Q: The target is a DUF1540 domain-containing protein from Clostridium, with this sequence: MAKLNCSVKNCTNNYDSYCCINEIKVVGAQASASEATCCENFQESEDAFTNNIQTPNINLSINCEATNCNHNSNCTCEADYVDINGAWAYECGETKCSSFSCK

The starting antibody Fv, numbered sequentially along each chain, is: VH: QVQLVQSGAEVKKPGSSVKVSCKASGGTFSRSLLNWVRQAPGQGLEWMGGIDPTRDRLNYAQKFQGRVTITADKSTSTAYMELSSLRSEDTAVYYCARLEPDTEDNYDDYSVWGQGTTVTVSS VL: QSVLTQPPSASGTPGQRVTISCSGSSSNMGRGYINWYQQLPGTAPKLLIYDDKPRPSGVPDRFSGSKSGTSASLAISGLQSEDEADYYCAALFLRNPLEVFGGGIKLTVL

This is the structural model for those sequences.
């Protein structure tokens, strides 16, 4: 499990830079840089509604297709701390894992 | 760098309409959110509405719903705000503001405001 | 309607540190991008802080922002006479574009 900071406030799962689902998947199997990764679980927020049925998580499980990342072990992220960025993302491809570290 | 140049000051009678323009120079409205914000004398900032021309998204503050129309013309990089059925309490400075988070490492052009347009409503 | 609440005024003396507060709800403060604007008399507002990102160039490093849950704060260290202005917090939302402004706070430098 990793501590996640997610600056993608336009995601329905984001609350106060936490993620409200307890497992995410970072895609980008051919990634050689952060920009070639994204969070598959991104969904654009509809409105500034309450997150009635979701609880923000400090730690979560991160599955990761980016096998070129130093933190990847068997498609699982082993980093202690992960940053997901994507200022004003409207779709998955506009997000990225900023903790990606190329082998 | 982007500048927003607004149309000039206006004096209007109650019941009439005003249309304020906001032209971007040195940039476009691509990936931009354009806000209209007004400020009455001695008062705070009041959001009126905003438009995302690229995604065809538009929203108005409930207070102005039915009286305000916001449009954008991407070919001229110009946005417009029209307020109808003017009253004396509509006397204010009207600002356009452009927000565009182009890169995570450069925030100098992230928020750009026009100079403001004074609209005075008096009989 | 979403509301961001700021005290109407604050004051400080030159060289001191002042903290300007902004209170909201889970629906605006917890889910929006939180911006801070400075407005000098007779001018358009100017962005000081964009959410948790680095300050724009030209904004002194003595301005800093923090946010926790339903509250945000703007700290001004080494207070100077030119810091006398109105300060607004705002919560920005993109899907149905919306920027919610606080009522503003007048900072006086004594």
């Amino acid at each position: 499990m990793a501590k996640l900071n997610c600056s993608v406030k336009n995601c329905t799962n984001n609350y106060d830079s936490y993620c409200c689902i307890n497992e995410i998947k970072v895609v980008g199997a051919q990634a050689s840089a952060s920009e070639a990764t994204c969070c598959e679980n991104f969904q654009e927020s509809e409105d500034a509604f309450t997150n009635n049925i979701q609880t923000p998580n400090i730690n979560l499980s991160i599955n990761c297709e980016a096998t070129n990342c130093n933190h990847n072990s068997n498609c699982t992220c082993e980093a202690d701390y992960v940053d997901i960025n994507g200022a004003w993302a409207y779709e998955c491809g506009e997000t990225k894992c900023s903790s990606f570290s190329c082998k | 760098q982007v500048q927003l140049v607004q149309s000039g000051a206006e004096v209007k009678k109650p019941g009439s309409s005003v249309k304020v323009s906001c032209k971007a120079s040195g940039g476009t409205f691509s990936r931009s959110l354009l806000n209209w914000v007004r400020q009455a004398p001695g008062q705070g900032l009041e959001w009126m509405g905003g438009i995302d021309p690229t995604r065809d998204r538009l929203n108005y503050a409930q207070k102005f719903q039915g009286r305000v129309t916001i449009t954008a013309d991407k070919s001229t990089s110009t946005a417009y705000m029209e307020l109808s059925s003017l009253r004396s309490e509509d006397t204010a400075v009207y600002y356009c503001a452009r927000l565009e988070p182009d890169t995570e490492d450069n925030y100098d052009d992230y928020s750009v405001w026009g100079q403001g347009t004074t609209v005075t409503v008096s009989s | 309607q979403s509301v961001l609440t700021q005290p109407p005024s604050a004051s400080g003396t030159p060289g001191q540190r002042v903290t300007i507060s902004c209170s909201g709800s889970s629906s605006n403060m917890g889910r929006g991008y939180i911006n801070w604007y400075q407005q000098l008399p007779g001018t358009a507002p100017k962005l000081l802080i964009y959410d948790d990102k680095p300050r724009p160039s030209g904004v002194p490093d003595r301005f800093s922002g923090s946010k926790s849950g339903t509250s945000a704060s703007l700290a001004i260290s080494g207070l100077q006479s030119e810091d006398e202005a109105d300060y607004y917090c705002a919560a920005l939302f993109l899907r149905n574009p919306l920027e919610v402004f606080g009522g503003g706070i007048k900072l006086t430098v004594l």

A: Every structure and change in binding discussed here is a computer model's prediction, not a measurement.

Q: The first mutant changes light leucine 92 to isoleucine and light phenylalanine 93 to arginine. How does it fare?

A: Predicted binding is greatly reduced. In the starting design, these CDR-L3 residues make nonpolar contacts, Leu92 with target Trp88 and Phe93 with target Ala48. The mutant cannot be placed reliably on the target, so its contacts are unknown and neither edit can be singled out.

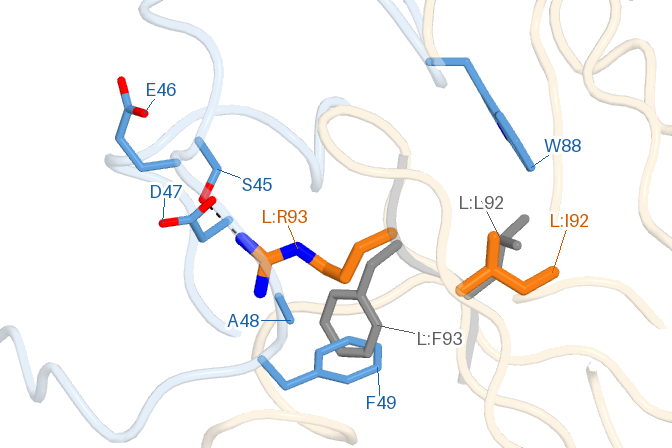
Light leucine 92 to isoleucine and phenylalanine 93 to arginine near target Ala48 and Trp88, with old side chains gray, new ones orange and target residues blue. The close-ups each come from a single predicted structure, whose polar contacts are dashed; the discussion ignores those that don't recur across predictions.

Q: What about heavy leucine 33 to tyrosine?

A: The calculation strongly disfavors it. Leu33 in CDR-H1 rests against target Trp88, whereas tyrosine finds no lasting contact. The larger, stiffer ring probably fits poorly beside the tryptophan, and a new salt bridge from light Arg95 to target Glu44 does not compensate.

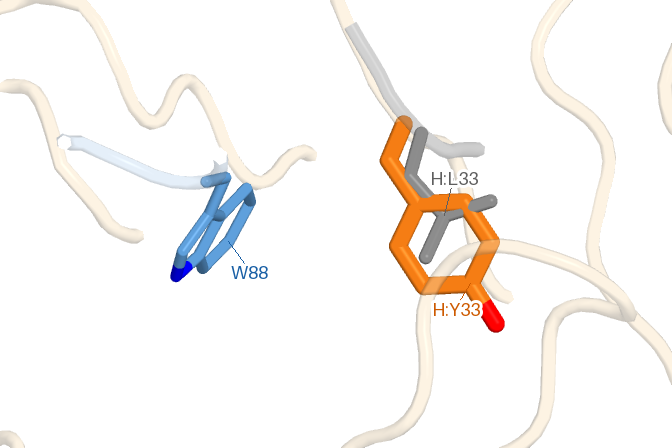
Heavy leucine 33 to tyrosine, with target Trp88.

Q: And light arginine 31 to serine?

A: This is predicted to impair binding. From CDR-L1, Arg31 hydrogen-bonds to the backbone of target Thr12 and Asn14 and lies against target Tyr15. Serine only touches target Asn51, and is presumably too short to replace those bonds.

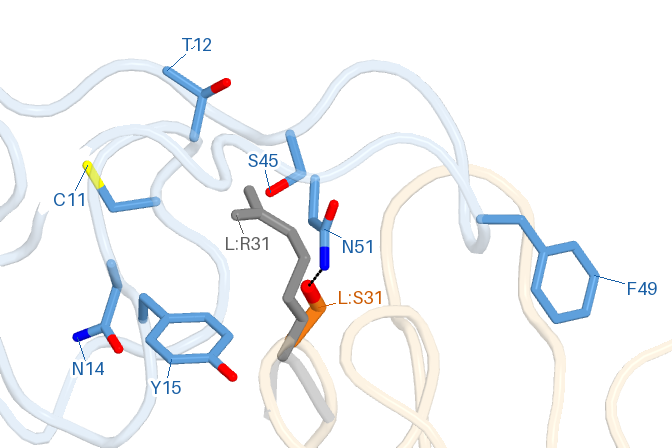
Light arginine 31 to serine, with target Thr12, Asn14, Tyr15 and Asn51.

Q: Suppose heavy proline 101 goes to leucine and light tyrosine 33 to serine?

A: Predicted binding falls sharply. Light Tyr33 in CDR-L1 lies against target Lys9 and Trp88 and hydrogen-bonds to their backbone and that of target Asn10. Serine keeps only a contact with that lysine. In CDR-H3, heavy Leu101 retains proline's contact with target Trp88 and adds target Tyr90, but heavy Leu33 and light Tyr50 let go of the tryptophan. Removing the tyrosine is a plausible cause, though the edits are not separated.

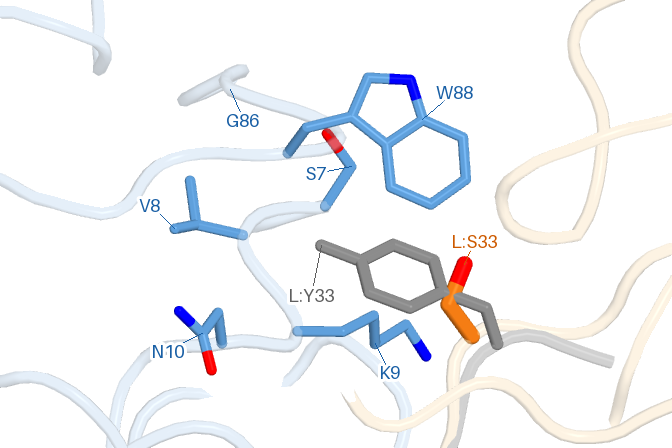
Light tyrosine 33 to serine, with target Lys9, Asn10 and Trp88.

Q: What does heavy leucine 99 to isoleucine do?

A: It is predicted to diminish binding, so the start remains the best design so far. Either side chain at this CDR-H3 position touches target Trp88, but in the mutant light Tyr33 no longer lies against that residue. Branching closer to the backbone may disturb the fit around the tryptophan.

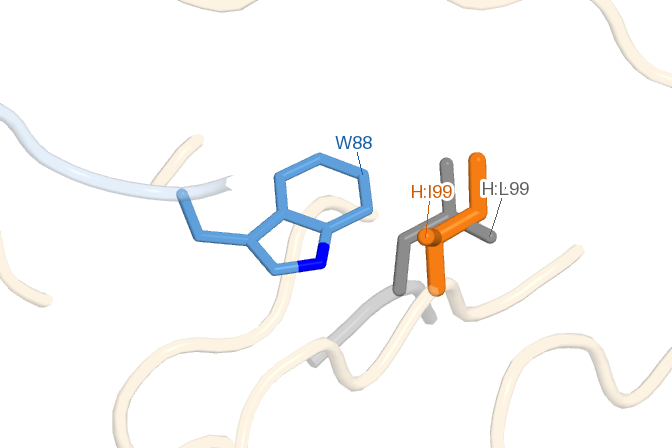
Heavy leucine 99 to isoleucine, beside target Trp88.

Q: How about light asparagine 28 to isoleucine with light lysine 53 to glutamate?

A: Predicted binding is improved, and both edits are carried forward. Asn28 in CDR-L1 has no stable partner, while isoleucine reaches target Phe49, a natural match for a nonpolar side chain. In CDR-L2, Glu53 gives up the lysine's hydrogen bond to target Ser7. Elsewhere, light Asp52 gains a salt bridge to target Lys9, and heavy Arg31 loses one to target Glu94. The new nonpolar contact may drive the gain, but either edit could contribute.

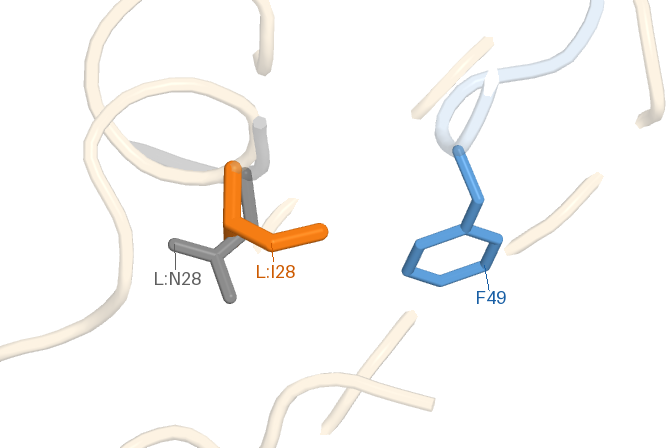
Light asparagine 28 to isoleucine, with target Phe49.

Q: On that background, what comes of light glycine 30 to arginine?

A: It is heavily disfavored by the calculation. Gly30 in CDR-L1 forms a backbone-to-backbone hydrogen bond with target Asp16. Arginine trades this for a salt bridge to the same residue and contact with target Tyr15, while heavy Leu33 and Pro101 lose target Trp88. Glycine probably permits a close approach that a long side chain prevents.

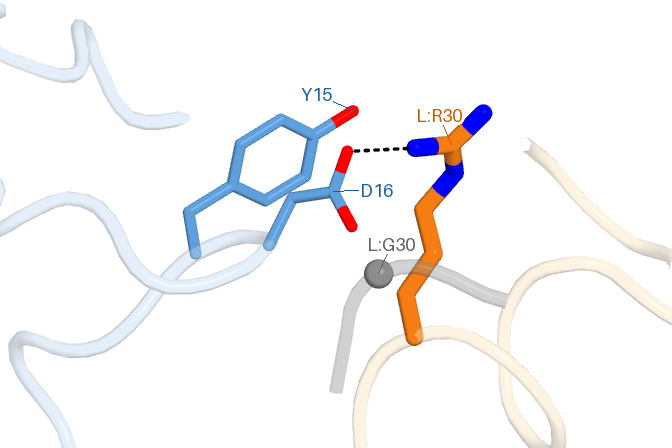
Light glycine 30 to arginine, with target Tyr15 and Asp16.

Q: What happens with light leucine 98 to tryptophan?

A: Predicted binding is essentially unchanged, and leucine stays. Leu98 in CDR-L3 already touches target Phe49, and tryptophan extends that contact to target Ala48. Light Leu94 meanwhile loses target Tyr90, so gains and losses may cancel.

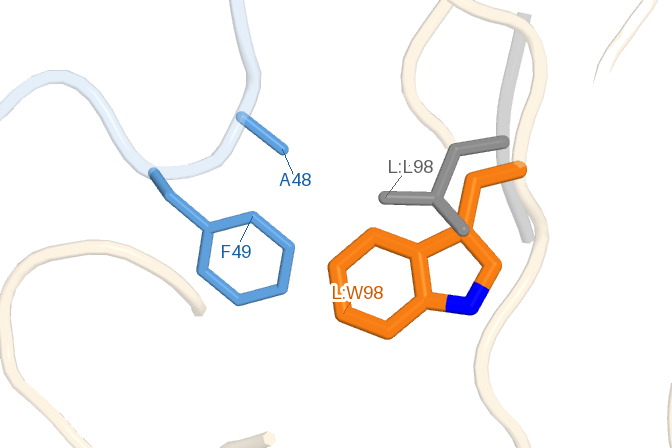
Light leucine 98 to tryptophan, with target Ala48 and Phe49.

Q: And light serine 26 to aspartate together with light leucine 92 to arginine?

A: The pair is predicted to impair binding severely. Beforehand, the backbone of Ser26 in CDR-L1 hydrogen-bonds to target Tyr15, and light Leu92 sits against target Trp88. The mutant yields no dependable structure of the complex. Putting a charge into the nonpolar surroundings of the tryptophan could be costly, but that is only an inference.

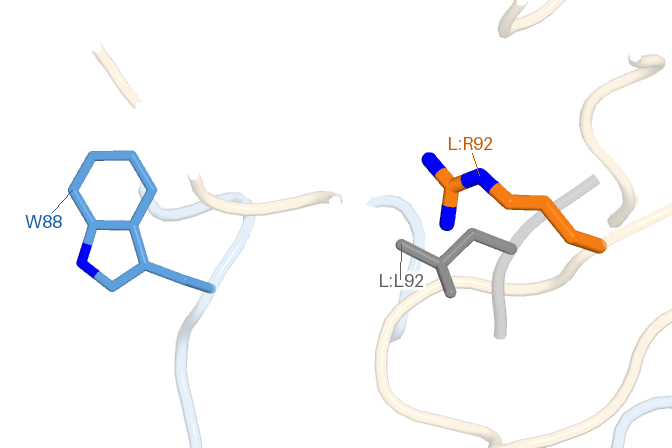
Light leucine 92 to arginine, with target Trp88.

Q: How does heavy arginine 57 to phenylalanine do alongside light glycine 32 to tyrosine?

A: Predicted binding is much reduced. Heavy Arg57 in CDR-H2 forms a salt bridge with target Glu44, and the backbone of light Gly32 in CDR-L1 hydrogen-bonds to target Lys9. Phenylalanine cannot make that bridge, and tyrosine may crowd the loop, but the mutant's placement is too uncertain to tell.

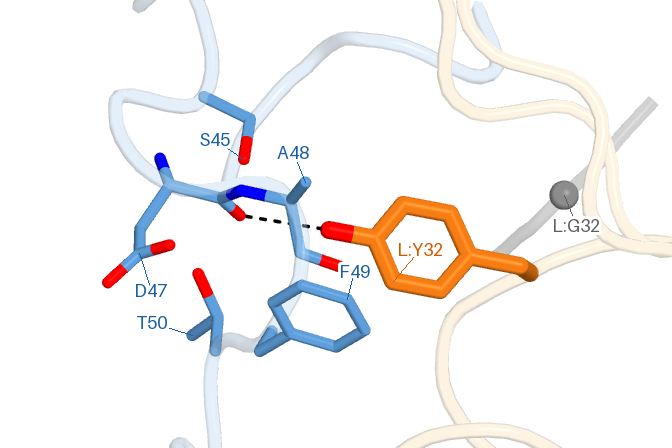
Light glycine 32 to tyrosine, with target Asp47, Ala48 and Phe49.

Q: What of heavy serine 111 to glycine plus light phenylalanine 93 to isoleucine?

A: The calculation disfavors them. Heavy position 111 in CDR-H3 has no persistent target contact either way, and light Ile93 touches target Ala48 as phenylalanine does. These contacts do not explain the result, although heavy Leu99 parts from target Trp88, which suggests an indirect effect.

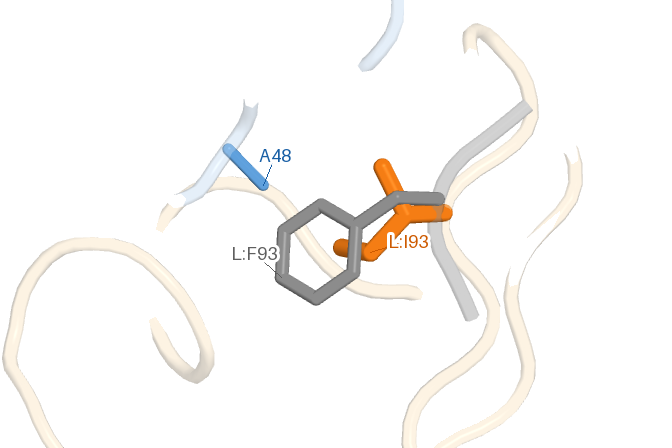
Light phenylalanine 93 to isoleucine, with target Ala48.

Q: And if heavy leucine 99 goes to valine and light serine 27 to phenylalanine?

A: Binding is predicted to weaken. Light Phe27 in CDR-L1 turns serine's glancing contact with target Ala48 into a fuller one. Heavy Val99 still meets target Trp88, but heavy Leu33 no longer does. Valine branches early, as isoleucine does, so the result fits a preference for leucine's shape, though the light edit may also matter.

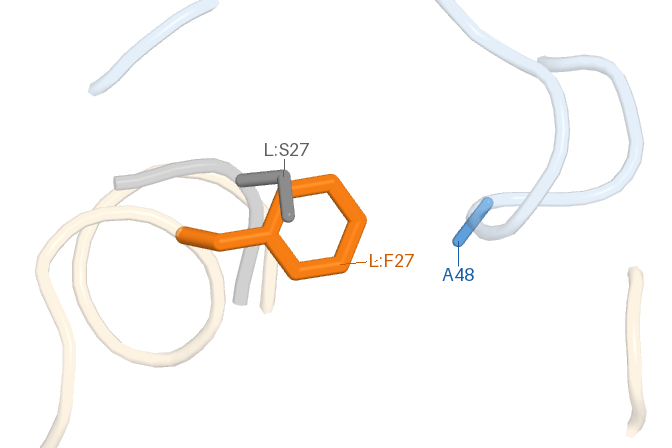
Light serine 27 to phenylalanine, with target Ala48.

Q: What is the outcome for heavy arginine 55 to methionine with light glycine 32 to aspartate?

A: Predicted binding drops steeply. In the best design so far, heavy Arg55 in CDR-H2 leans on target Tyr90, and light Gly32 bonds through its backbone to target Lys9. No trustworthy arrangement emerges for the mutant, so the cause is unresolved, although this is another pair that removes that glycine.

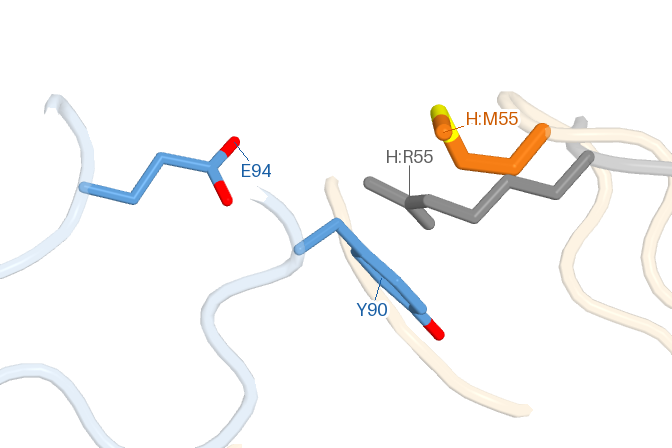
Heavy arginine 55 to methionine, with target Tyr90 and Glu94.

Q: How about light asparagine 96 to aspartate?

A: It is predicted to boost binding and joins the best design so far. Asn96 in CDR-L3 only grazes target Asp47 and Ala48, whereas aspartate settles against the former and hydrogen-bonds to the backbone of the latter. Heavy Arg55 also gains a salt bridge to target Glu44, light Arg31 bonds to target Ser45, and light Val3 reaches target Phe49. These gains apparently outweigh placing a negative charge beside target Asp47.

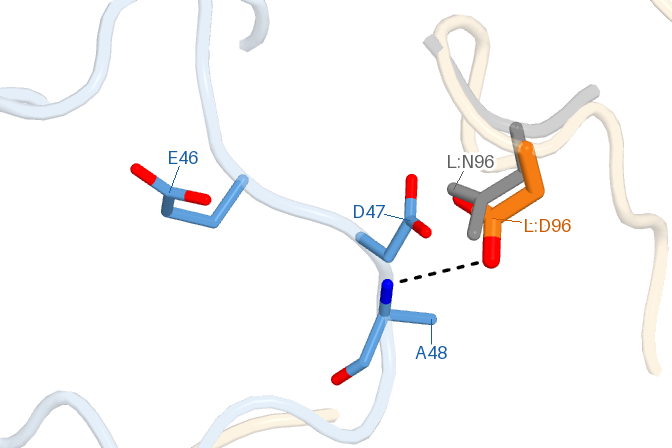
Light asparagine 96 to aspartate, with target Glu46, Asp47 and Ala48.

Q: What follows from heavy proline 101 to alanine and light arginine 31 to tyrosine?

A: Predicted binding is reduced. At this stage light Arg31 hydrogen-bonds to target Ser45 and the target backbone from Glu46 to Ala48. Tyrosine instead touches target Tyr15 and bonds to the backbone of target Asn52 and Gln54. Heavy Ala101 keeps target Trp88 but loses target Ala87. Arginine probably suits that acidic stretch better, though both edits may cost something.

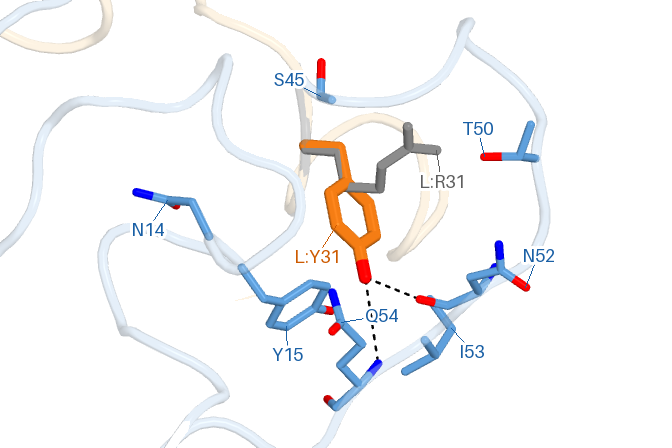
Light arginine 31 to tyrosine, with target Tyr15, Ser45, Asn52 and Gln54.

Q: And light glycine 32 to tryptophan with light aspartate 51 to glutamine?

A: This mutant is disfavored by the calculation. Light Trp32 preserves the backbone bond to target Lys9 and adds contacts with target Ala48 and Phe49. In CDR-L2, Gln51 touches target Ala87, where aspartate only brushes target Ser7 and Lys9. Heavy Arg55 loses its bridge to target Glu44 and light Val3 loses target Phe49, so the new contacts may come at the expense of better ones.

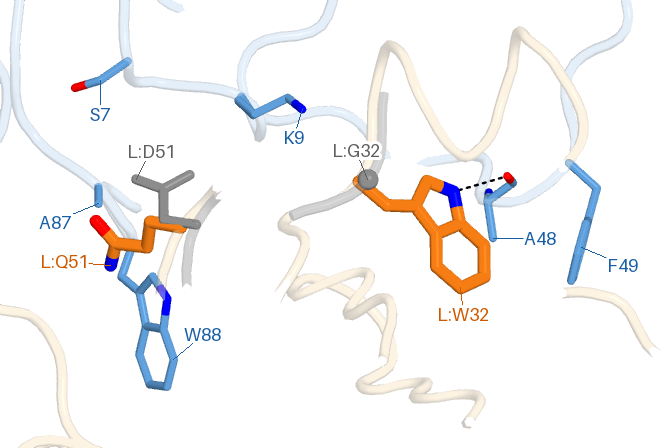
Light glycine 32 to tryptophan and aspartate 51 to glutamine, with target Lys9, Ala48, Phe49 and Ala87.

Q: What about heavy threonine 103 to valine with light leucine 94 to valine?

A: Predicted binding stays about level, and neither edit is kept. Heavy position 103 in CDR-H3 has no regular partner before or after. In CDR-L3, the shorter Val94 holds on to target Asn10 and Trp88 but loses target Tyr90. New contacts from light Tyr33 to target Asn10 and Ala87 may offset that.

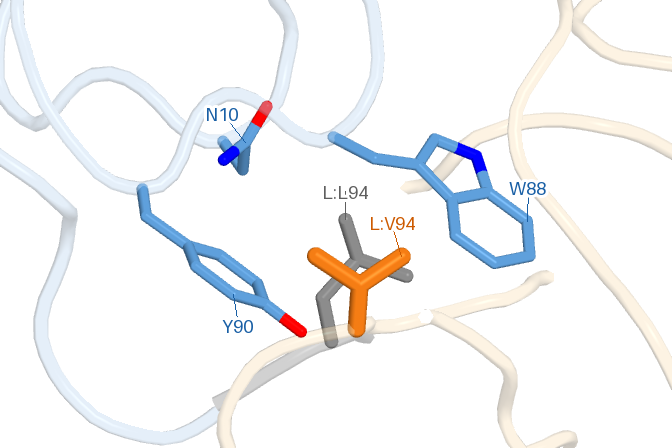
Light leucine 94 to valine, with target Asn10, Trp88 and Tyr90.

Q: How do light proline 54 to asparagine and light valine 100 to alanine fare?

A: They are predicted to improve binding, and both are kept. Neither position 54 in CDR-L2 nor position 100 in CDR-L3 engages the target consistently, before or after, so direct contacts do not explain the gain. Light Asp51 acquires a salt bridge to target Lys9, while heavy Arg55 loses its bridge to target Glu44. A shift in loop shape is one possible reason.

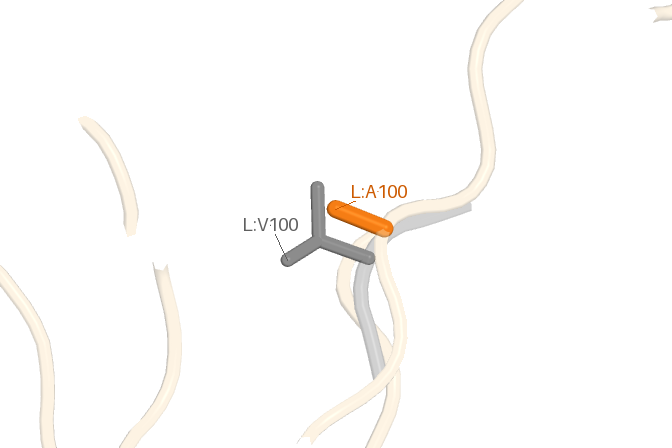
Light valine 100 to alanine, with no target residue near enough to show.

Q: Which design comes out best overall?

A: The one carrying light asparagine 28 to isoleucine, lysine 53 to glutamate, proline 54 to asparagine, asparagine 96 to aspartate and valine 100 to alanine. Its predicted binding is far better than the start's, and its interface is modelled with confidence. Its sequence is: VH: QVQLVQSGAEVKKPGSSVKVSCKASGGTFSRSLLNWVRQAPGQGLEWMGGIDPTRDRLNYAQKFQGRVTITADKSTSTAYMELSSLRSEDTAVYYCARLEPDTEDNYDDYSVWGQGTTVTVSS VL: QSVLTQPPSASGTPGQRVTISCSGSSSIMGRGYINWYQQLPGTAPKLLIYDDENRPSGVPDRFSGSKSGTSASLAISGLQSEDEADYYCAALFLRDPLEAFGGGIKLTVL

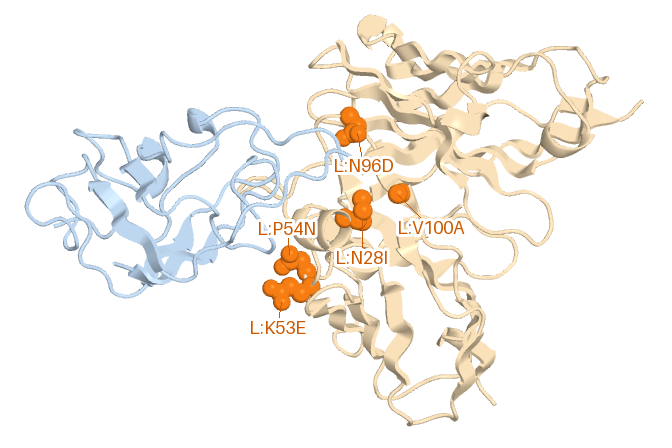
The whole final complex, with the target pale blue, the binder pale orange and side chains that differ from the start as orange spheres.

Q: So what does this target want from a binder?

A: The predictions favor a snug, largely nonpolar cradle for target Trp88, made of heavy Leu33, Leu99 and Pro101 and light Tyr33, Leu92 and Leu94. Shape seems to matter, since tyrosine at heavy 33 and isoleucine at heavy 99 are each disfavored alone.

Around target Ala48 and Phe49, they favor nonpolar side chains at light 28, 93 and 98, with aspartate at light 96 and arginine at light 31 bonding to the target backbone. The favored design also offers light Asp51 and Asp52 to target Lys9, and heavy Arg57 to target Glu44.

The predictions argue against bulk at light Gly30, whose backbone meets the target. They also caution against replacing light Gly32, Tyr33 or Leu92, although that evidence comes only from paired edits. Above all, they disfavor adding contacts elsewhere at the price of loosening the nonpolar fit around target Trp88.